Interviewer: A loop tyrosine stands out among the many acidic residues at this site on our target, a Knr4/Smi1-like domain-containing protein.

The target reads: MTTPPPLTRDMLELVFQPEELITTPESALDGVTHPDTRHVLATLGIPVRDNPWFDMAEGLDQRLRPVGDWDWDLSDRYEQVPPGAERWISLALIPYDDIAFDPGTGTVWCLPQDADIRLMNSSLRSFVHFLYLLETERPHYDVQMEDSDAEFEPEASQDRIEEAMRAVDPAALDNPQSSWYKVLTYMVDPEHHF

The starting minibinder, 82 residues long, reads: MSLGDQMWALYEALRRGSEKAVEEAARVFRPYGVDIEELVRIPPGLSLQERFRAMRRVLPGVRVSDAEEIREKYREFMERLQ

Predicted starting complex, target first:
Amino acid sequence: MTTPPPLTRDMLELVFQPEELITTPESALDGVTHPDTRHVLATLGIPVRDNPWFDMAEGLDQRLRPVGDWDWDLSDRYEQVPPGAERWISLALIPYDDIAFDPGTGTVWCLPQDADIRLMNSSLRSFVHFLYLLETERPHYDVQMEDSDAEFEPEASQDRIEEAMRAVDPAALDNPQSSWYKVLTYMVDPEHHF
Amino acid sequence: MSLGDQMWALYEALRRGSEKAVEEAARVFRPYGVDIEELVRIPPGLSLQERFRAMRRVLPGVRVSDAEEIREKYREFMERLQ
């Protein structure tokens, strides 16, 4: 498996406008002890462009919201809750599920409504990299962009994106229940329900 | 099929159903934390994101350990409506 180049701000700016890459000020990063995660938050930014599968957390440019501040407790939903999960940071919703990251390790977790907590990505950097991959191919699979100069080829685009995702973060696709398979399915079948 | 999608299908069925069907759905699903009153108040014409958020309000107390039992009750209920 070929190791992809590390994600950079310059790469992100090829597909996102700078104002769509929300950075977190250093004054709000005290609880984020994982250095690479601090770099992603402070320098690369979190893409917040509208898309059909993620509703990204608000206010990342001001304050990180820990899971412990949610209006419900993880123990009300899950029989087993990883120690320290109340300190995880809100990142997104993917249709009905919460996405949060561990500020101490960078691990990104999916907190499904109807299944056990599962891995989303092994790092915040790789999560953002996946969003980058989806945007690079957007004209090839997004029906709202069918009139672009790009060839509309959603199945081929899906294959390219999945291959790239596996190269960037194979752990994110190891579990057949990974939420990324729902995203990949939507690319070729946008009438698919989550 | 996620519970969110199942509850959306239930919503569509109850919109076409009788008041008795709504009362029965409440009886069947309330013990699992499904808020049928919230479900039937969902307005038509929601955007996709609004739909996702609306369905999250229907399932505030649902435990994951109950999910498969809820799916079974959903299937039985939908069969009875036919």

How do they meet?

Designer: That tyrosine is the target's Tyr96. The binder's Phe52 and Met55 rest against it, while Asp5 and Arg56 hydrogen-bond to it. The binder's Arg53, Arg56 and Arg71 pair with the target's Asp55, Asp98 and Asp114, respectively. Every structure and outcome here comes from a prediction model, with no binding measured.

Interviewer: Each variant is compared with the incumbent, the best design so far. What happens with binder leucine 3 to aspartate and leucine 59 to phenylalanine?

Designer: The pair is predicted to be strongly deleterious. Leu3, in helix 1, lies against the target's Asp114, and Leu59, in helix 4, against its Gln113. The variant has no reliable placement. Aspartate beside Asp114 could be repelled, though the edits aren't separated.

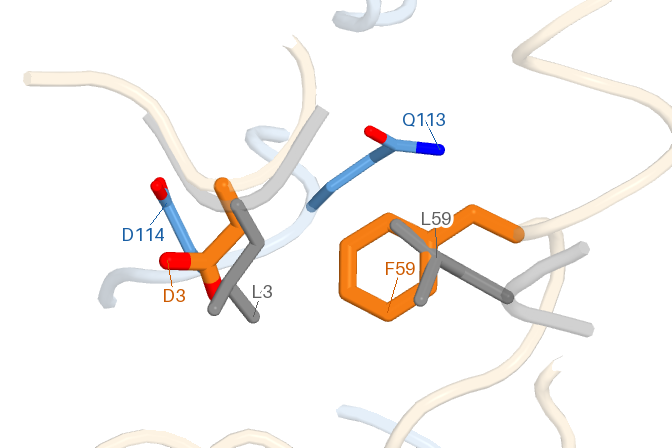
Leucine 3 to aspartate and leucine 59 to phenylalanine near target Gln113 and Asp114, with old side chains gray, new ones orange and target residues blue. Only one of the repeated predictions is pictured each time, with dashes for its possible hydrogen bonds; some don't hold up in repeat predictions, and the text doesn't count them.

Interviewer: And leucine 48 to isoleucine with arginine 63 to methionine?

Designer: That ranks lower. Position 48, in helix 4, goes from grazing the target's Pro52 to touching its Tyr186. In the following loop, Met63 settles against target Asp76 and Arg77, which Arg63 only brushes. The added contact doesn't explain the decline; losing a positive charge near an acidic surface might.

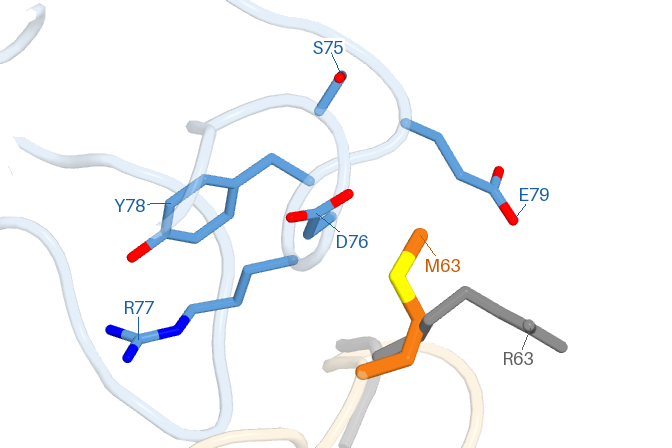
Arginine 63 to methionine beside target Asp76 and Arg77.

Interviewer: What about arginine 51 to tyrosine, valine 64 to alanine and alanine 67 to proline?

Designer: It underperforms badly in silico, and its docking becomes uncertain. Arg51, in helix 4, hardly reaches the target's His193. In helix 5, however, Val64 nestles among target Arg77, Tyr78, Asp114 and Ala115, and Ala67 meets Asp114. Alanine would fill less of that niche, and proline could distort the helix.

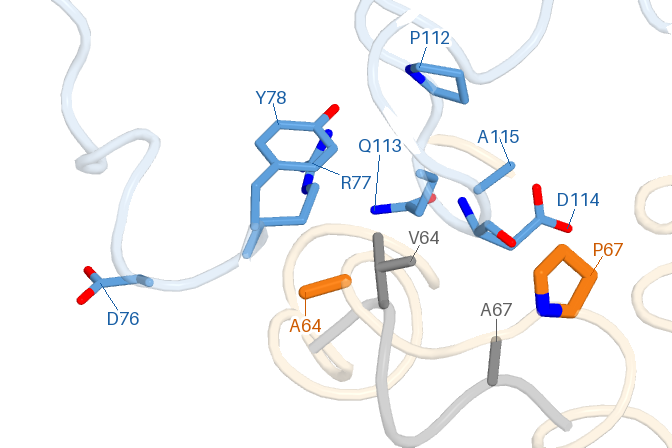
Valine 64 to alanine and alanine 67 to proline, overlaid on the earlier pose near target Arg77, Tyr78 and Asp114.

Interviewer: Suppose we take valine 64 to isoleucine and serine 65 to glutamate.

Designer: The prediction is harmful. Ile64 keeps valine's neighbours and its backbone hydrogen bond to target Arg77. Beside it, Ser65 only skims the target's Glu79, whereas Glu65 brings a like charge close, making repulsion the likelier cause. Binder Arg71 also stops resting against target Asp114.

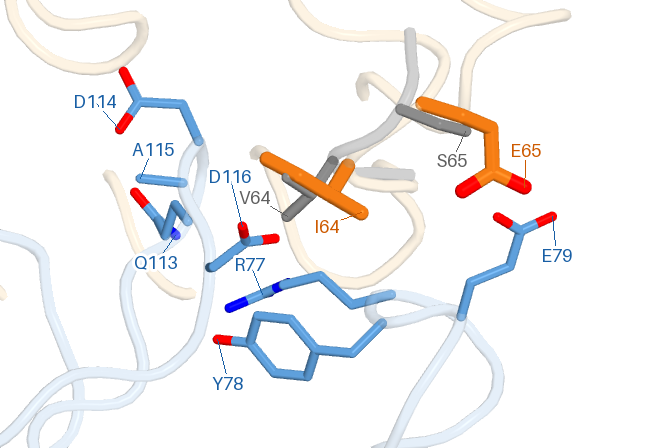
Valine 64 to isoleucine and serine 65 to glutamate near target Arg77, Tyr78 and Glu79.

Interviewer: How do leucine 59 to methionine, arginine 63 to glutamine and alanine 67 to aspartate fare?

Designer: They rank far lower, with no dependable model of the complex. Asp67 would put a carboxylate where alanine touches the target's Asp114, and Gln63 removes a positive charge near its Asp76. Both seem unfavorable, but I can't exclude an effect of Met59 beside target Gln113.

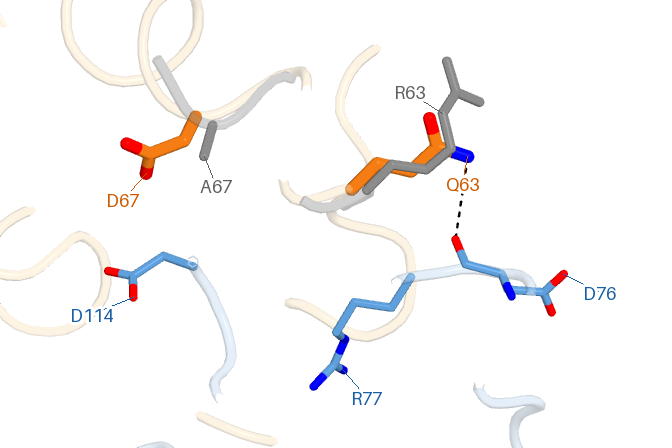
Arginine 63 to glutamine and alanine 67 to aspartate near target Asp76, Arg77 and Asp114.

Interviewer: What of arginine 56 to methionine with leucine 59 to tyrosine?

Designer: That is predicted to be neutral, so the incumbent stays. In helix 4, Met56 lies against target Leu93 and Tyr96 but gives up arginine's salt bridge to Asp98 and hydrogen bond to the Tyr96 backbone. Tyr59 adds a hydrogen bond to target Gln113. Binder Pro60 gains contact with target Trp72, while binder Arg71 loosens against Asp114. Gains and losses may cancel.

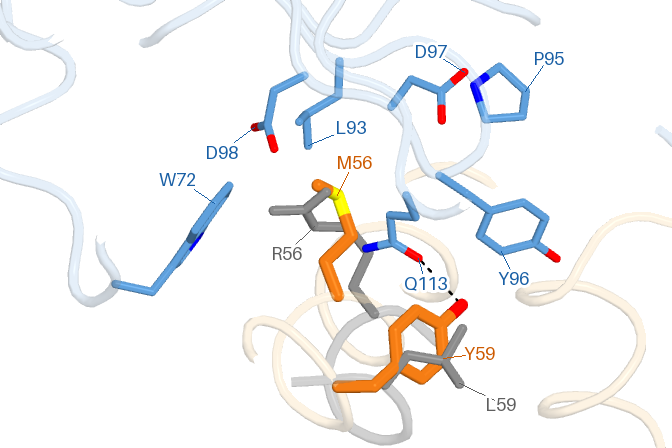
Arginine 56 to methionine and leucine 59 to tyrosine near target Leu93, Tyr96, Asp98 and Gln113.

Interviewer: And arginine 63 to glutamate with alanine 67 to leucine?

Designer: The combination is predicted to be very harmful, leaving the binder without a convincing position. Glu63 reverses the charge near the target's Asp76, and Leu67 may crowd its Asp114. Every replacement of Ala67 so far accompanies a large drop, though always alongside other edits.

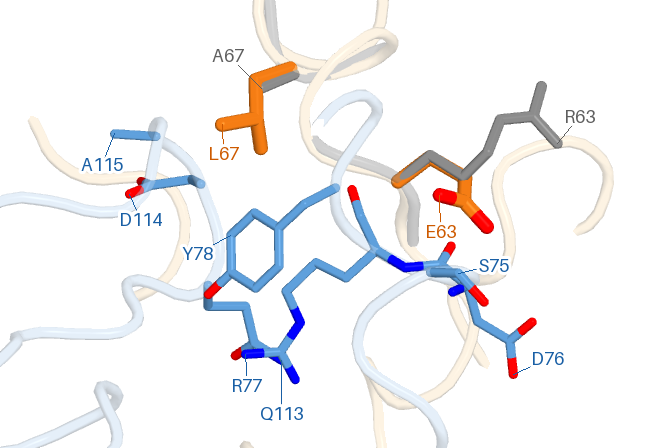
Arginine 63 to glutamate and alanine 67 to leucine, overlaid on the earlier pose near target Asp76, Arg77 and Asp114.

Interviewer: What comes of glutamine 49 to lysine and serine 65 to lysine?

Designer: This variant outperforms the incumbent in silico, and both edits carry forward. Gln49, in helix 4, simply leans on the target's Asp55. Lys49 forms salt bridges with target Asp50 and Asp55, hydrogen-bonds to the backbone of Asn51 and Phe54, and touches Pro52. An amine suits that cluster of oxygens. Lys65 lies along target Glu79 and may share the credit, while binder Arg71 loses some contact with Asp114.

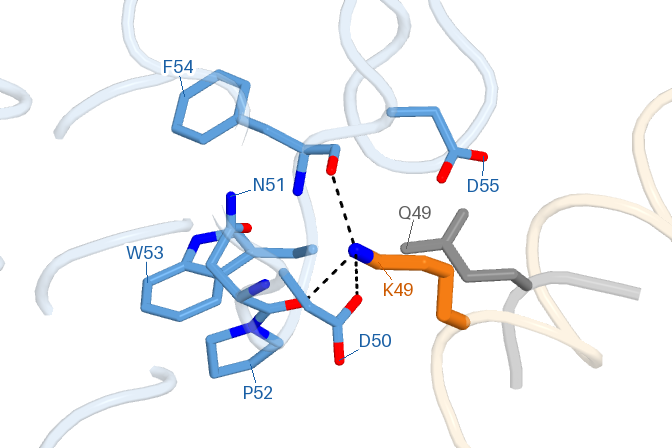
Glutamine 49 to lysine beside target Asp50, Asn51, Phe54 and Asp55.

Interviewer: From there, what about leucine 48 to proline, lysine 49 to serine and leucine 59 to phenylalanine?

Designer: Together they are predicted to be deleterious. Ser49 only grazes target Pro52, apparently too short for lysine's polar network. Pro48 loses the contact leucine now has with target His193, and binder Lys65 leaves Glu79. New backbone hydrogen bonds, from Phe59 to target Gln113 and binder Pro60 to target Arg77, don't appear to compensate.

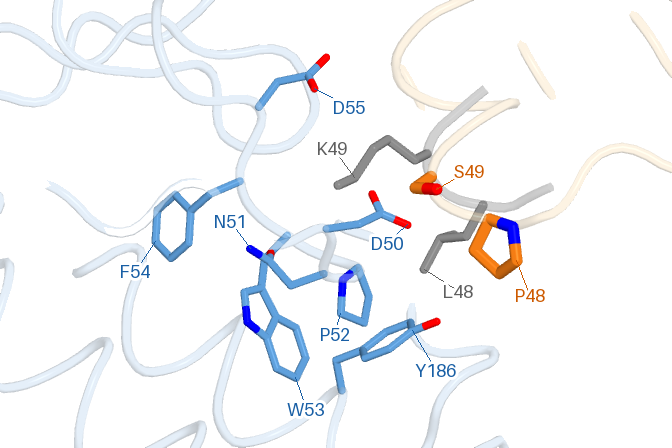
Lysine 49 to serine and leucine 48 to proline near target Asp50, Pro52, Asp55 and Tyr186.

Interviewer: Consider leucine 48 to threonine, arginine 56 to tyrosine and lysine 65 to tyrosine.

Designer: The variant falls far down the ranking, with no trustworthy arrangement. It removes positive charges facing the target's Asp98 and Glu79 and shortens the side chain touching its His193. Since a variant carrying Met56 holds level, a rigid ring there may matter more than the lost charge, but that is inference.

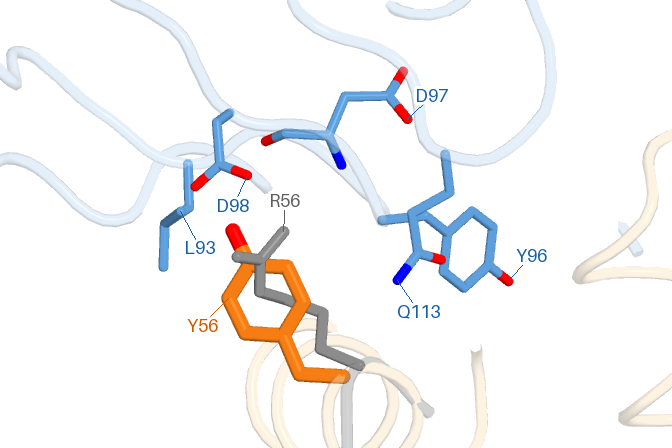
Arginine 56 to tyrosine, overlaid on the earlier pose near target Leu93, Tyr96 and Asp98.

Interviewer: What do proline 60 to arginine and glutamate 72 to arginine do?

Designer: They are predicted to be beneficial and give us a new incumbent. Pro60, in helix 4, has no stable partner here, whereas Arg60 reaches the target's Asp71 for a salt bridge. Position 72, in helix 5, makes no lasting contact either way, although its new charge may suit an acidic target. The gain comes despite binder Arg56 losing its hydrogen bond to the target's Tyr96 backbone.

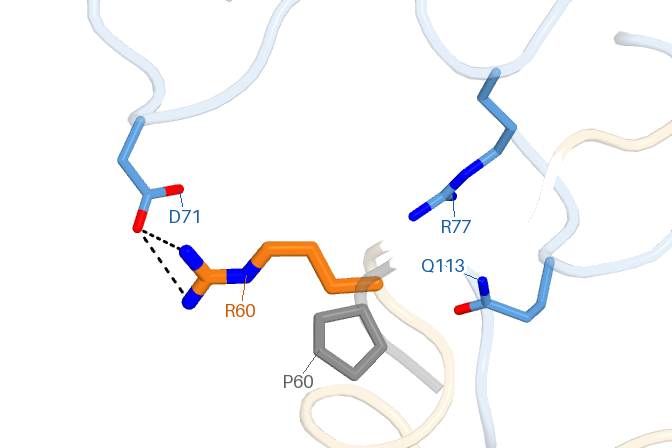
Proline 60 to arginine with target Asp71, Arg77 and Gln113.

Interviewer: And phenylalanine 52 to tyrosine with valine 62 to isoleucine?

Designer: They come out harmless but no better, and aren't kept. In helix 4, either ring covers the target's Pro95 and Tyr96. Ile62, in the loop, remains peripheral, brushing target Asp76 and Gln113 as well as valine's neighbour Arg77. Binder Arg56 and Arg60 gain backbone hydrogen bonds to target Gln113 and Arg77, without evident benefit.

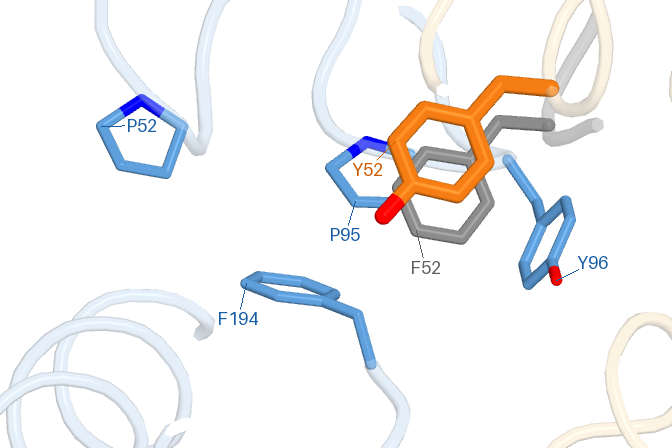
Phenylalanine 52 to tyrosine beside target Pro95 and Tyr96.

Interviewer: How about arginine 53 to lysine and valine 62 to tyrosine?

Designer: That underperforms by a wide margin in silico, and the binder's placement is unresolved. Arg53, in helix 4, pairs with the target's Asp55; lysine keeps the charge but has less reach. Tyrosine may be too bulky where Val62 skims target Arg77. Either could be responsible.

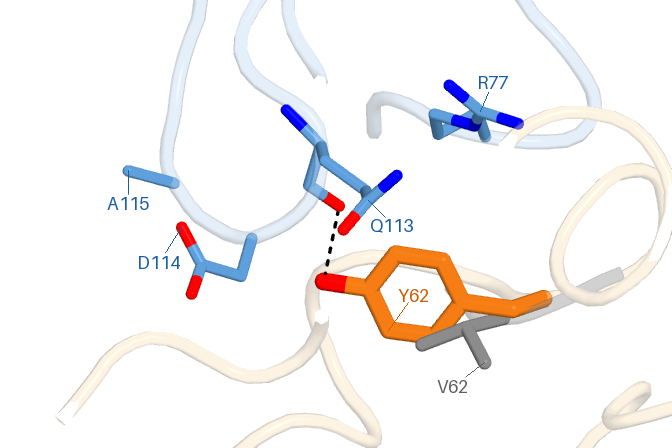
Valine 62 to tyrosine near target Arg77, Gln113 and Asp114.

Interviewer: Take valine 62 to alanine and lysine 65 to glutamate.

Designer: It ranks below the incumbent. Ala62 grazes target Arg77 much as valine does. Glu65 swaps lysine's salt bridge with target Glu79 for a like-charge encounter, echoing the earlier glutamate there. Binder Met55 gains a backbone hydrogen bond to Gln113, but binder Ser2, Asp5 and Trp8 lose contacts with target Phe194, His193 and Tyr96, respectively.

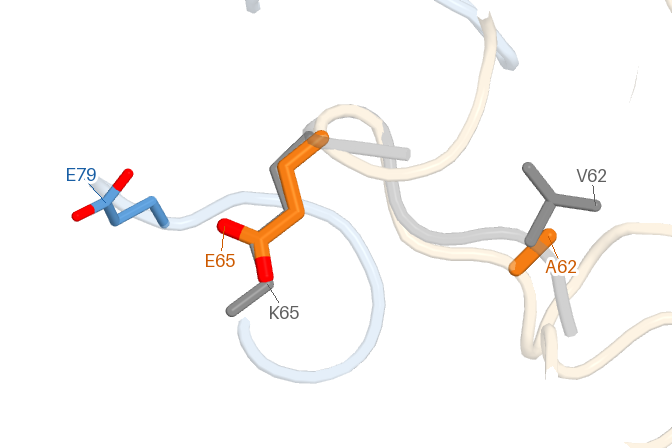
Lysine 65 to glutamate and valine 62 to alanine, with target Glu79.

Interviewer: What happens with lysine 49 to isoleucine and arginine 60 to glutamine?

Designer: The pair is predicted to be harmful. Ile49 still touches the target's Asp55, but cannot pair with Asp50 or hydrogen-bond to the neighbouring backbone. Gln60 rests on target Trp72 instead of bridging to Asp71. At both positions, simple contact seems a poor substitute for complementary charge.

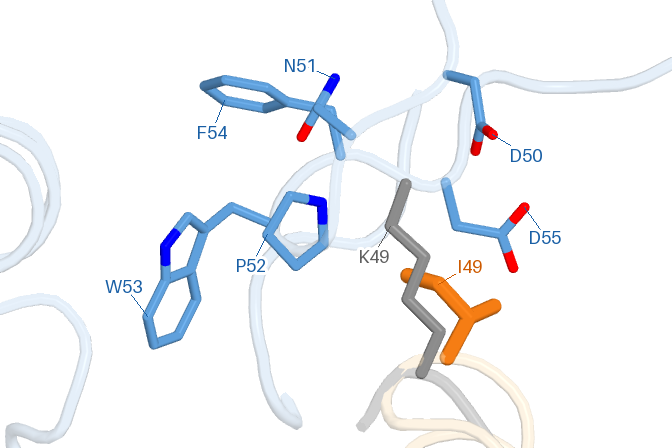
Lysine 49 to isoleucine near target Asp50, Asn51, Phe54 and Asp55.

Interviewer: And leucine 3 to alanine, phenylalanine 52 to methionine and arginine 60 to glutamine?

Designer: These rank much lower. Ala3 keeps leucine's contact and backbone hydrogen bond with target Asp114. Met52 touches target Leu93 and Pro95 but loses Tyr96. Gln60 again trades target Asp71 for Trp72, and binder Lys65 loses its bridge to Glu79. The previous variant also has Gln60 and falls less, so the missing ring or smaller Ala3 may deepen the drop.

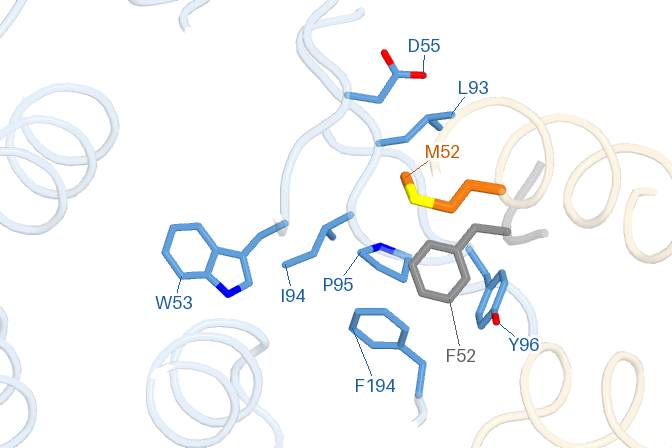
Phenylalanine 52 to methionine near target Leu93, Pro95 and Tyr96.

Interviewer: What about glutamine 6 to leucine, glutamate 19 to proline and leucine 39 to methionine?

Designer: They are predicted to be helpful, and all are kept. They sit in helices 1, 2 and 3, respectively, with no persistent target contact before or after. Elsewhere, binder Leu3 gains contact with target Gln113, and binder Arg56 recovers its hydrogen bond to the Tyr96 backbone. The edits may subtly adjust the fold, but their own contacts offer no explanation.

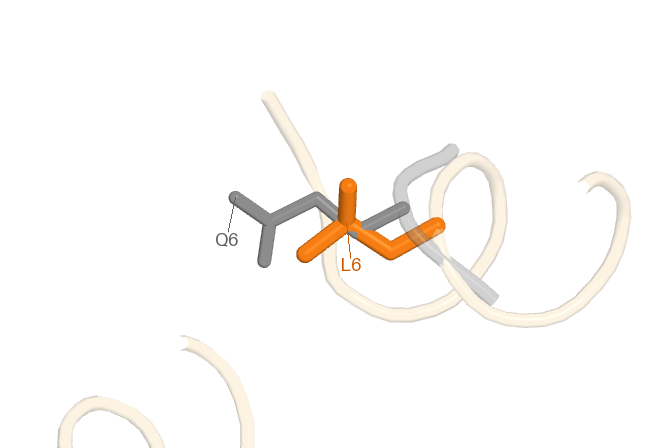
Glutamine 6 to leucine, with no target residue close enough to draw.

Interviewer: Which design comes out best overall?

Designer: That last variant, which ranks far above the start and has a confidently predicted interface. It carries Leu6, Pro19, Met39, Lys49, Arg60, Lys65 and Arg72.

Its sequence is: MSLGDLMWALYEALRRGSPKAVEEAARVFRPYGVDIEEMVRIPPGLSLKERFRAMRRVLRGVRVKDAEEIRRKYREFMERLQ

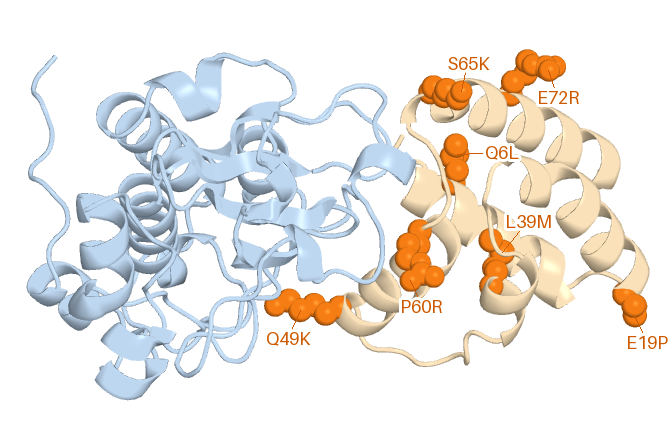
The final complex, with the target pale blue, the binder pale orange and side chains that differ from the start as orange spheres.

Interviewer: So what does this target want from a binder?

Designer: The predictions favor long, positive side chains facing its acidic residues: binder Lys49 at target Asp50 and the nearby backbone, Arg53 at Asp55, Arg60 at Asp71, Arg63 and Lys65 at Glu79, and Arg71 at Asp114. Binder Arg56 pairs with Asp98, though methionine is tolerated there alongside Tyr59.

They also favor an aromatic ring at binder position 52 over the target's Pro95 and Tyr96, with binder Asp5, Trp8 and Met55 gathered around that tyrosine. Binder Leu3 and Leu59 supply nonpolar contact at target Gln113, while compact Val64 and small Ala67 suit the surface around Asp114.

They disfavor acidic side chains facing the target's Glu79 or Asp114, losing the charges at binder positions 49 and 60, and possibly bulky residues at 62 or bulk and proline at 67. Because the edits come in groups, each individual preference remains an inference.